Researcher: The surface in question is a patch of loops, with a little strand, on a DUF1735 domain-containing protein from Xanthomonadaceae. A helical minibinder of 64 residues is to cover it.

The target sequence: MFLDAKNEFSTAQTIATANSTNVIDLTPLKAAARDVGVGQPVYLVLTTPTAMAGSSPTLTVALQTDDNAAFSSAATLFTSAALTPADFAKGPIVIPLPSGAEKYLRLSYTAGGTVSAGTVTAGLSLDAQRWKAYPRNYVA

The starting binder: SSFVAENVENFEAFIRMKKQNGEPVTLDDMEEFHRDAAKDNGGLYADELYARLLPAYRAYLASQ

Backbone model:
């Protein structure tokens, strides 16, 4: 579960090589983190409501940031490994955001192998421990 | 997809984000978006991009 809808990159987005359907403005989230305390971590949370299927299907996720909404000079903050259906079957994938995030964030997805089915839900959370307290089997 | 098509998609994502945040999209927002995208491409296809952004903005206004 995410903070609210405005912190979601993707809501059951069909897995394909593409950018996330949504862009996130970090300004409200950084303000909320500051109100809680200095250094409040922010987490990227990934789930697959519909599991990937196909021939050796994988999803690689890159977190991109820019100070303008066109992402005209986007920087990549990290790129995941090629995540498999087995990786997602273990529960939500939770990744701390690295330093260097600017005003806008998006995800860049790369589908590997042949992906014939699967969706991704991705968003930001202020508290990975609170997220872990929710039953993840319910959403998978 | 071409430079123009990709940036129209990015502008539409920006509009979705603003709507989710309960914030308006203004003509100044579209103009700034256009300047940023066109600058990074050295001005190439700047007029074509503007011609595509404006209808997207007008569609947004009509949908409010």
């Amino acid at each position: 579960m995410f903070l609210d809808a405005k912190n979601e990159f993707s809501t059951a987005q069909t897995i394909a090589t593409a950018n996330s359907t949504n862009v996130i403005d970090l300004t409200p989230l950084k303000a909320a983190a500051r109100d809680v305390g200095v250094g409040q971590p922010v987490y990227l949370v990934l789930t697959t409501p519909t599991a990937m299927a196909g021939s050796s299907p994988t999803l690689t996720v890159a977190l991109q940031t820019d100070d303008n909404a066109a992402f005209s000079s986007a920087a990549t903050l990290f790129t995941s490994a090629a995540l498999t259906p087995a990786d997602f079957a273990k529960g939500p994938i939770v990744i701390p955001l690295p330093s260097g995030a600017e005003k806008y964030l998006r995800l860049s997805y790369t589908a590997g192998g042949t992906v014939s089915a699967g969706t991704v839900t991705a968003g930001l959370s202020l508290d990975a421990q609170r997220w872990k307290a929710y039953p993840r089997n319910y959403v998978a | 997809s071409s430079f123009v098509a990709e940036n129209v998609e990015n502008f539409e994502a920006f509009i979705r984000m603003k709507k989710q945040n309960g914030e308006p999209v203004t003509l100044d927002d579209m103009e700034e978006f256009h300047r940023d995208a066109a600058k990074d491409n050295g001005g190439l296809y700047a007029d074509e991009l503007y011609a595509r952004l404006l209808p997207a903005y007008r569609a947004y206004l009509a949908s409010q």

What kind of evidence do we have?

Modeller: The structures and binding outcomes are all computer predictions, and none is measured. Each mutant is compared with the baseline, the best design so far. The starting binder has no reliable placement on the target.

Researcher: What happens with binder Ala13 to Leu in helix 1, plus Ala37 to Asp in helix 2?

Modeller: Predicted affinity decreases, so both alanines stay. Neither design docks convincingly, which leaves no contacts to explain the result.

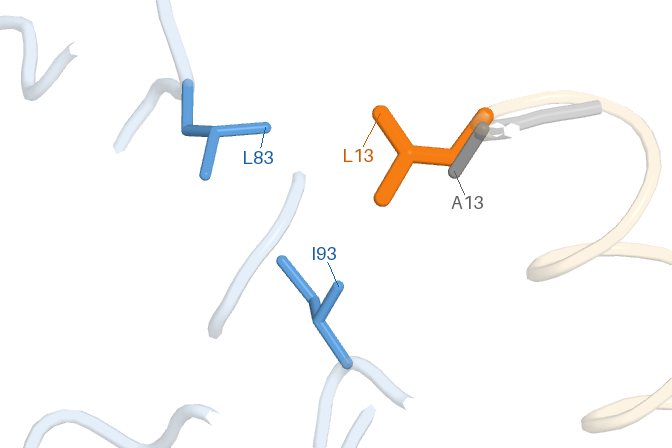
Binder Ala13 to Leu, with the old binder laid onto the new pose, shows the old side chain in gray, the new in orange, and target Leu83 and Ile93 in blue. Dashes in these pictures mark polar contacts in a single prediction; the discussion ignores those that don't recur across predictions.

Researcher: And Met17 to Glu, in helix 1?

Modeller: This mutant is a poorer predicted binder, and Met17 stays. A hydrophobic side chain becomes an acid, but its surroundings are uncertain before and after.

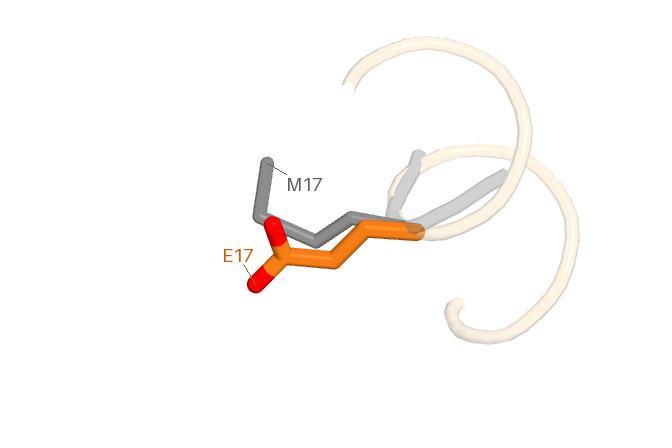
Binder Met17 to Glu, with the old binder laid onto the new pose and no target residue close enough to draw.

Researcher: What about Asn7 to Gln, in the same helix?

Modeller: Predicted affinity increases, making this the baseline. The binder now has a credible pose, in which Gln7 rests against target Ala70 and hydrogen bonds to its backbone. The extra methylene plausibly brings the amide within reach of that loop.

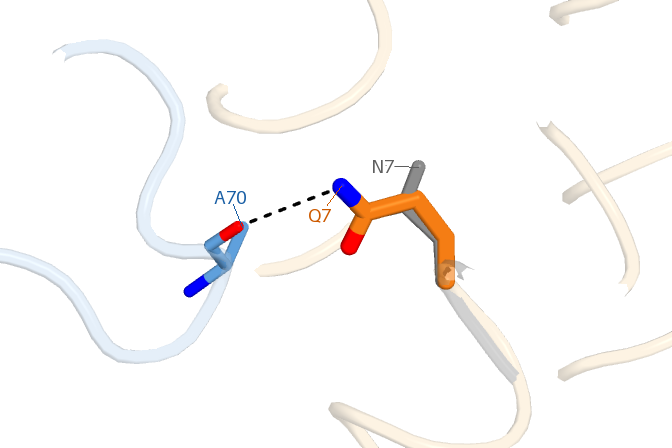
Binder Asn7 to Gln, beside target Ala70.

Researcher: Further along helix 1, Gln20 to Arg?

Modeller: The swap is predicted to be helpful and is kept. Gln20 only lies against target Ala5, whereas Arg20 hydrogen bonds to the backbones of target Ala5 and Glu8 and contacts target Lys6 and Asn22. Binder Asn21 also gains contact with that lysine. Arginine's length and hydrogen bond donors seem suited to exposed loop carbonyls.

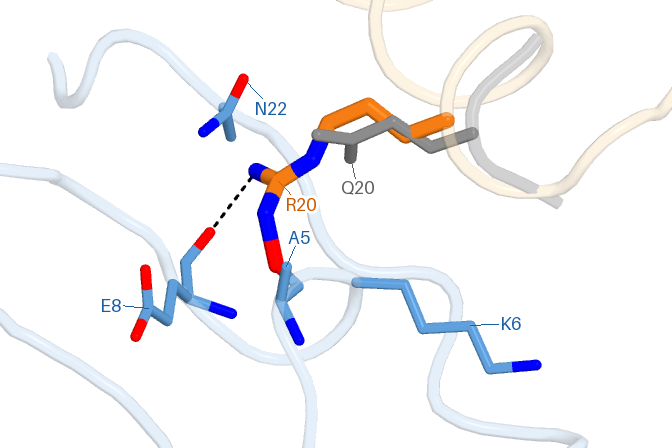
Binder Gln20 to Arg, among target Ala5, Lys6, Glu8 and Asn22.

Researcher: How does Lys18 to Arg fare, also in helix 1?

Modeller: Predicted affinity is essentially unchanged, and the baseline keeps Lys18. The lysine has no lasting target contact and arginine only grazes target Tyr104, so the position looks peripheral.

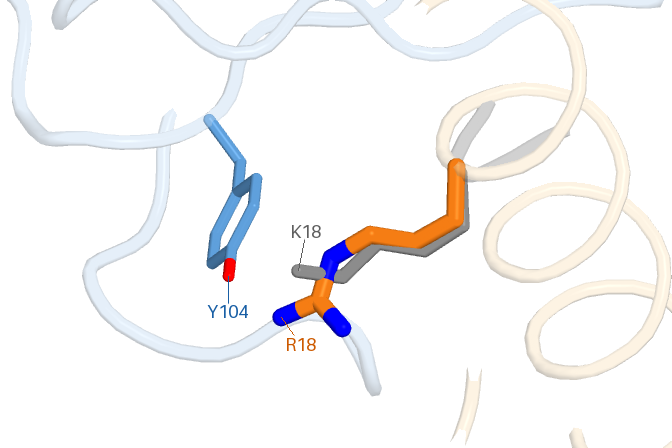
Binder Lys18 to Arg, near target Tyr104.

Researcher: What does Gln7 to Leu do?

Modeller: It makes a far poorer predicted binder and is dropped. Leucine's side chain cannot reproduce the hydrogen bond to the backbone of target Ala70, and the pose becomes uncertain. Hydrophobic contact alone is apparently no substitute.

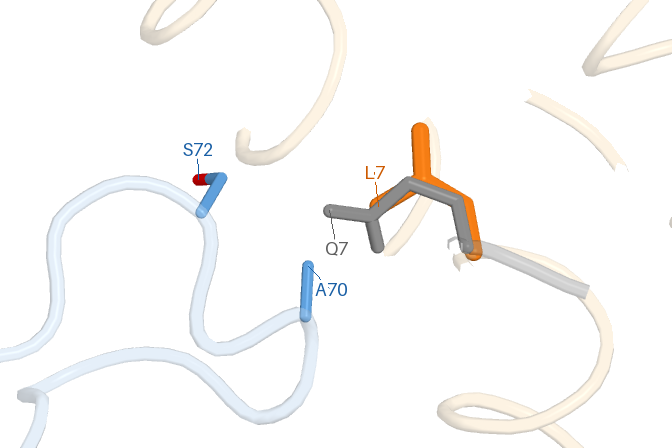
Binder Gln7 to Leu, with target Ala70 and Ser72.

Researcher: Take Asn21 to Trp in helix 1, with Asp36 to Gln in helix 2.

Modeller: Predicted affinity decreases sharply, so neither is kept. In the baseline, Asn21 meets target Lys6 and Asp36 meets target Asn68; the mutant has no dependable pose. The bulky indole or the lost charge could be responsible.

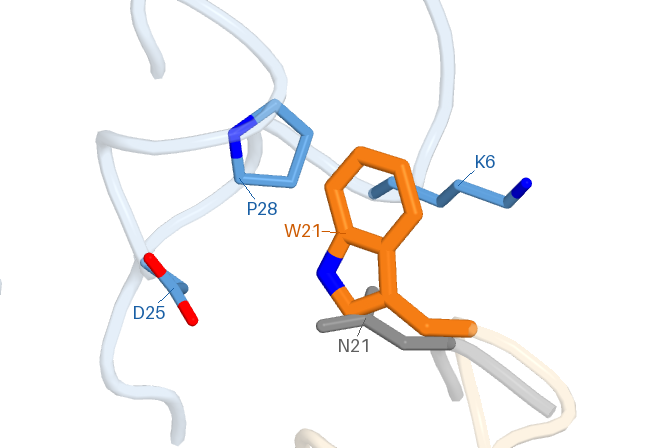
Binder Asn21 to Trp, with target Lys6, Asp25 and Pro28.

Researcher: And Gln7 to Ile together with Met17 to Gln?

Modeller: The pair is predicted to be very harmful, and the baseline stands. Isoleucine lacks the amide that bonds to target Ala70, while glutamine puts a polar group where Met17 nestles against target Val23, Ile24, Asp25 and Tyr104. Either could explain why the docking becomes unreliable.

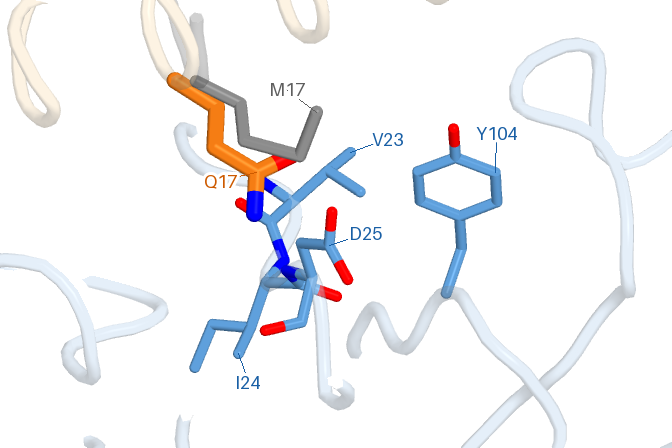
Binder Met17 to Gln, laid onto the baseline pose, with target Val23, Ile24, Asp25 and Tyr104.

Researcher: What about Asn10 to Thr with Ala13 to Leu, both in helix 1?

Modeller: This is a much poorer predicted binder and is set aside. Asn10 hydrogen bonds to target Arg106 and the backbone of target Ala70, while Ala13 just brushes target Thr21 and Val23. The mutant has no clear placement, perhaps because threonine cannot span those partners or because leucine lacks room.

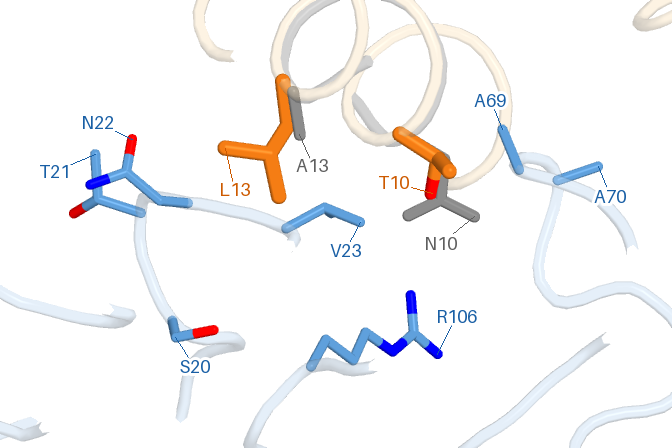
Binder Asn10 to Thr and Ala13 to Leu, laid onto the baseline pose, near target Thr21, Val23, Ala70 and Arg106.

Researcher: In the loop after helix 2, Asp40 to Asn?

Modeller: Predicted affinity decreases, so the swap is not adopted. Both side chains touch and hydrogen bond to target Ser72. Binder Met17 loses contact with target Ile24, but the contacts offer no clear explanation.

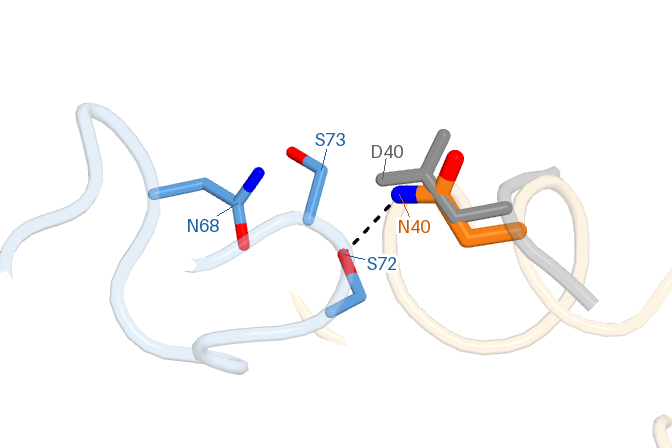
Binder Asp40 to Asn, with target Asn68, Ser72 and Ser73.

Researcher: How about Asn10 to Phe with Ala13 to Ile?

Modeller: Together they are predicted to be strongly harmful, and both are discarded. Phenylalanine cannot replace the hydrogen bonds to target Ala70 and Arg106, and isoleucine may crowd target Thr21 and Val23. The mutant's pose is too uncertain to say more.

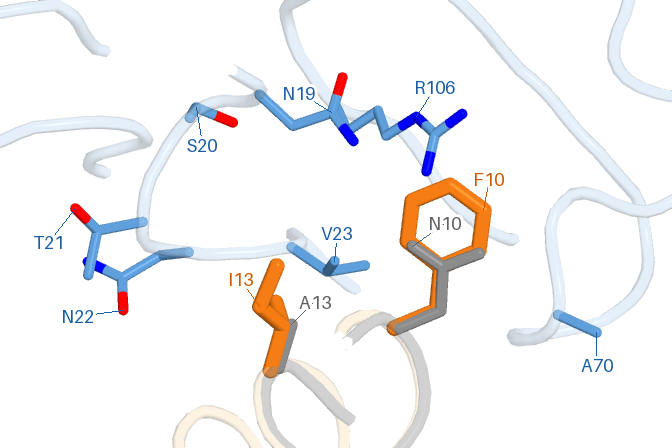
Binder Asn10 to Phe and Ala13 to Ile, laid onto the baseline pose, near target Thr21, Val23, Ala70 and Arg106.

Researcher: What comes of Ala38 to Val in helix 2, plus Asp40 to Lys?

Modeller: Predicted affinity increases greatly, and both enter the baseline. Neither residue at position 38 holds a target contact. Lys40 gives up the hydrogen bond to target Ser72 and lies along both Ser72 and Ser73. Its long chain may suit that loop, since merely removing the charge with asparagine does not help, but Val38 could contribute indirectly. Neither swap can take the credit alone.

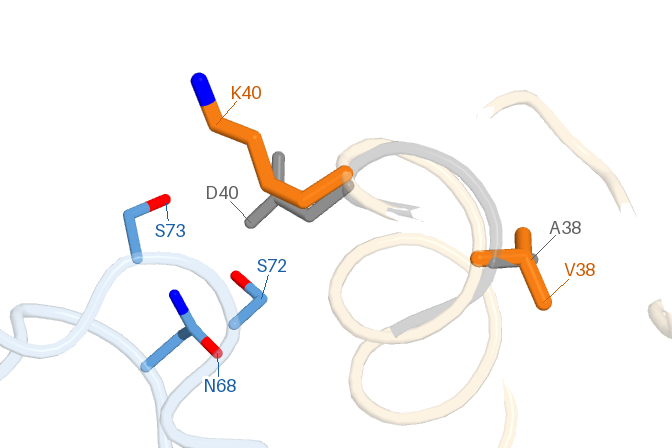
Binder Asp40 to Lys and Ala38 to Val, with target Asn68, Ser72 and Ser73.

Researcher: Back in helix 1, Arg16 to Gln with Met17 to Tyr?

Modeller: The result is a far poorer predicted binder, so the baseline holds. Arg16 hydrogen bonds to the backbone of target Thr21, and Met17 fits against target Val23, Asp25 and Tyr104. The mutant cannot be placed reliably; glutamine may be too short, or tyrosine too bulky and rigid.

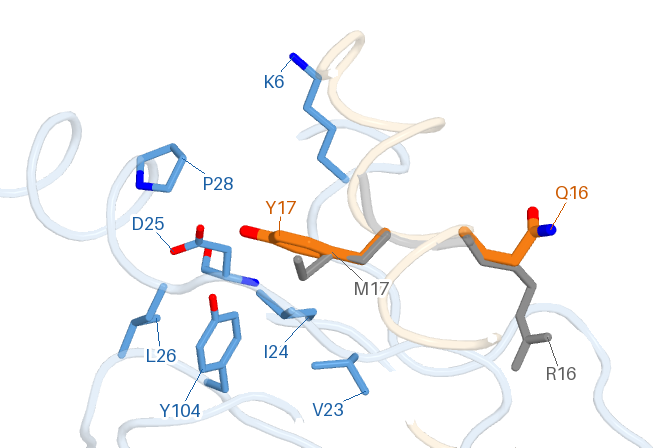
Binder Met17 to Tyr and Arg16 to Gln, laid onto the baseline pose, near target Val23, Ile24, Asp25 and Tyr104.

Researcher: And Arg16 to Met with Lys40 to Leu?

Modeller: Predicted affinity decreases steeply, and neither carries forward. The swaps remove positive charges, along with the group that bonds to target Thr21 and the lysine lying along target Ser72 and Ser73. No trustworthy pose remains, and their effects cannot be separated.

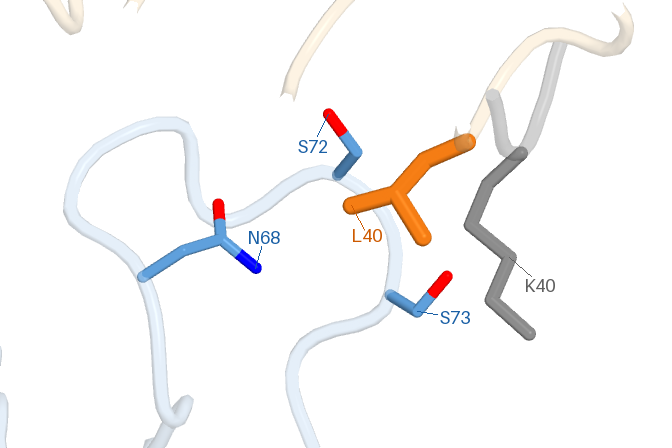
Binder Lys40 to Leu, with target Asn68, Ser72 and Ser73.

Researcher: What does Arg16 to Leu do by itself?

Modeller: It is predicted to be very harmful, so Arg16 stays. Leucine loses the backbone hydrogen bond to target Thr21 and only skims Thr21 and Asn22. Binder Arg20 also loses its contact with target Lys6 and its bond to target Glu8. Binder Glu23 no longer sits near the like charge of target Asp25, but any relief is evidently outweighed. Arg16 may help seat this whole end of the helix.

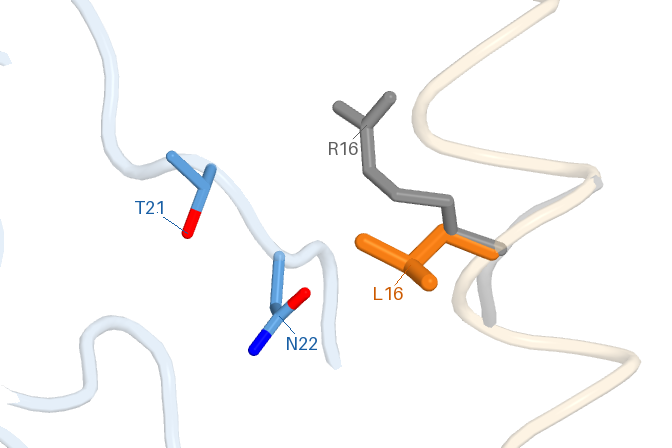
Binder Arg16 to Leu, beside target Thr21 and Asn22.

Researcher: Consider Glu32 to Gln in helix 2, with Leu44 to Lys in the following loop.

Modeller: This mutant is a better predicted binder and becomes the baseline. Neither position steadily touches the target before or after, so contacts do not explain the gain. A less negative binder or a more polar loop might matter, but that is conjecture.

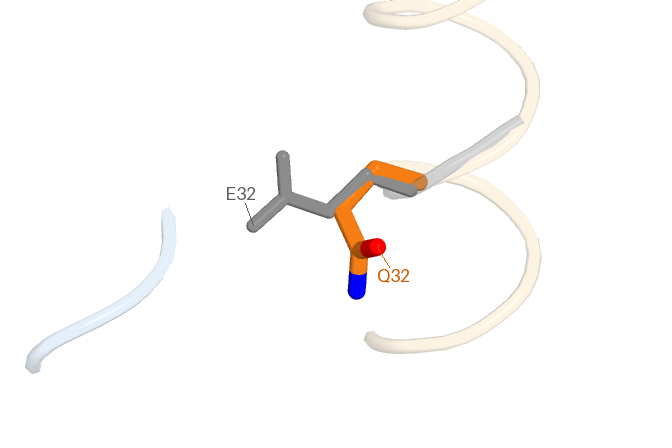
Binder Glu32 to Gln, with no target residue close enough to draw.

Researcher: What happens with Gln7 to Asn and Arg20 to Gln, restoring the starting residues there?

Modeller: Predicted affinity decreases greatly, so Gln7 and Arg20 remain. Asn7 scarcely reaches target Ala70 and loses the hydrogen bond. Arg20, which in this baseline bonds to the backbones of target Ala5, Glu8 and Val23, gives way to a glutamine that merely leans on target Ala5 and Lys6. Binder Arg16 also loses its packing against target Thr21. This supports the idea that reaching the target's backbone matters.

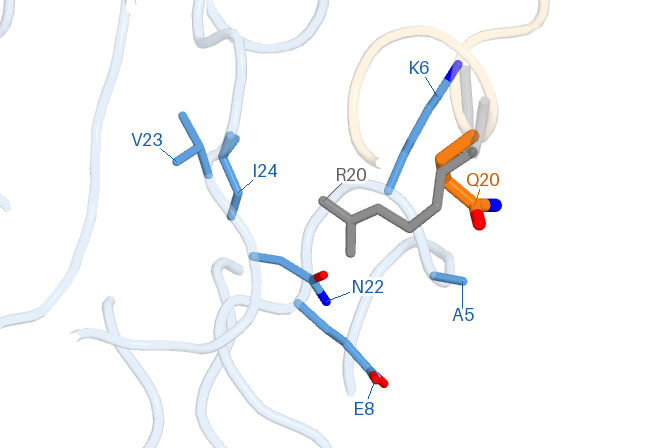
Binder Arg20 to Gln, among target Ala5, Lys6, Glu8, Asn22, Val23 and Ile24.

Researcher: And Ala13 to Glu, with Phe33 to Tyr in helix 2?

Modeller: That gives a much poorer predicted binder, which is not kept. In the baseline, Phe33 sits against target Ala69 and Ala70, and Ala13 lightly touches target Thr21 and Val23. The mutant's placement is unresolved. Either new polar group might be costly to bury, and glutamate adds bulk as well.

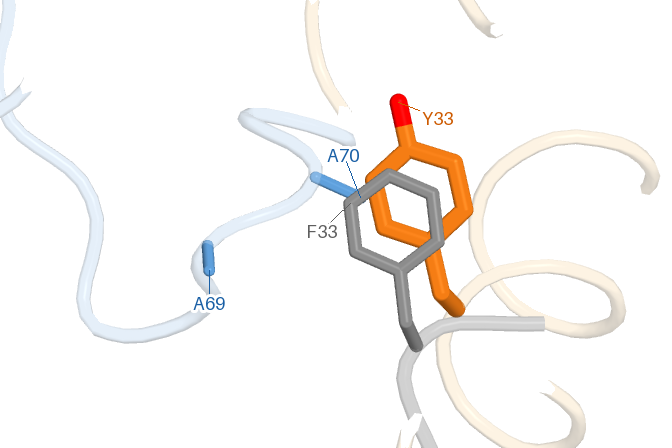
Binder Phe33 to Tyr, beside target Ala69 and Ala70.

Researcher: What about Glu6 to Tyr, early in helix 1?

Modeller: The swap is predicted to be severely harmful, and Glu6 stays. The glutamate makes only glancing contact with target Arg106, yet with tyrosine the pose is no longer credible. Lost charge attraction or added bulk may contribute, though so faint a contact does not explain so large an effect.

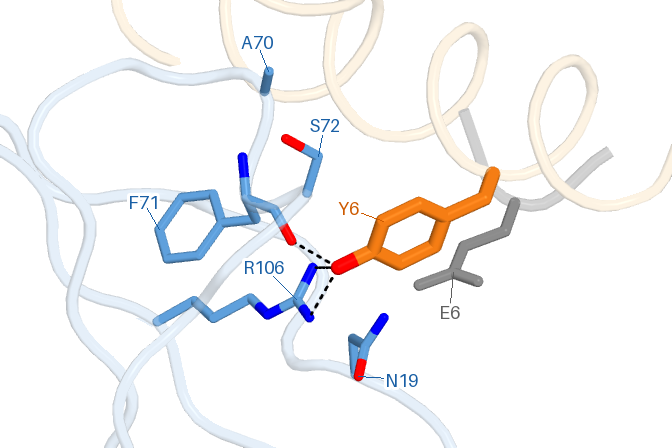
Binder Glu6 to Tyr, with target Asn19, Ala70, Phe71, Ser72 and Arg106.

Researcher: Which design comes out best overall?

Modeller: The one carrying Asn7 to Gln, Gln20 to Arg, Glu32 to Gln, Ala38 to Val, Asp40 to Lys and Leu44 to Lys. It is a far better predicted binder than the start, with a confidently modelled interface.

Its sequence: SSFVAEQVENFEAFIRMKKRNGEPVTLDDMEQFHRDAVKKNGGKYADELYARLLPAYRAYLASQ

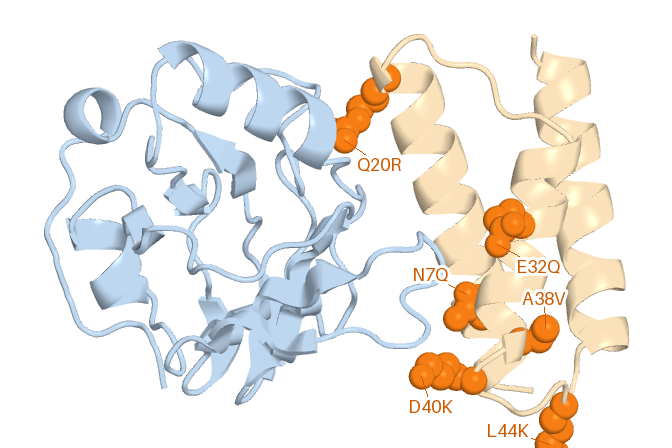
The whole final complex, with the target pale blue, the binder pale orange and the side chains that differ from the start as orange spheres.

Researcher: So what does this target want from a binder?

Modeller: The predictions favor a helix whose polar side chains reach the backbone of the target's loops. Binder Gln7 and Asn10 offer amides to target Ala70, with Asn10 also bonding to target Arg106. Long donors suit binder positions 16 and 20: Arg16 reaches target Thr21, and Arg20 reaches target Ala5, Glu8 and Val23.

Nonpolar side chains supply much of the packing. The binder's flexible Met17 lies against target Val23, Asp25 and Tyr104, its Phe33 against target Ala69 and Ala70, and its Phe14, never varied, against target Ala69. Binder Asp36 touches target Asn68 and bonds through its own backbone to target Ser72, which binder Lys40 also contacts. Lys40 with Val38, and Gln32 with Lys44, are supported only as pairs.

On the binder, the predictions argue against leucine at position 7 or 16, tyrosine at 6, glutamate at 17 and asparagine at 40. They also disfavor enlarging Ala13, replacing Asn10, putting glutamine or tyrosine at 17 and adding a hydroxyl to Phe33, although those warnings rest on paired swaps.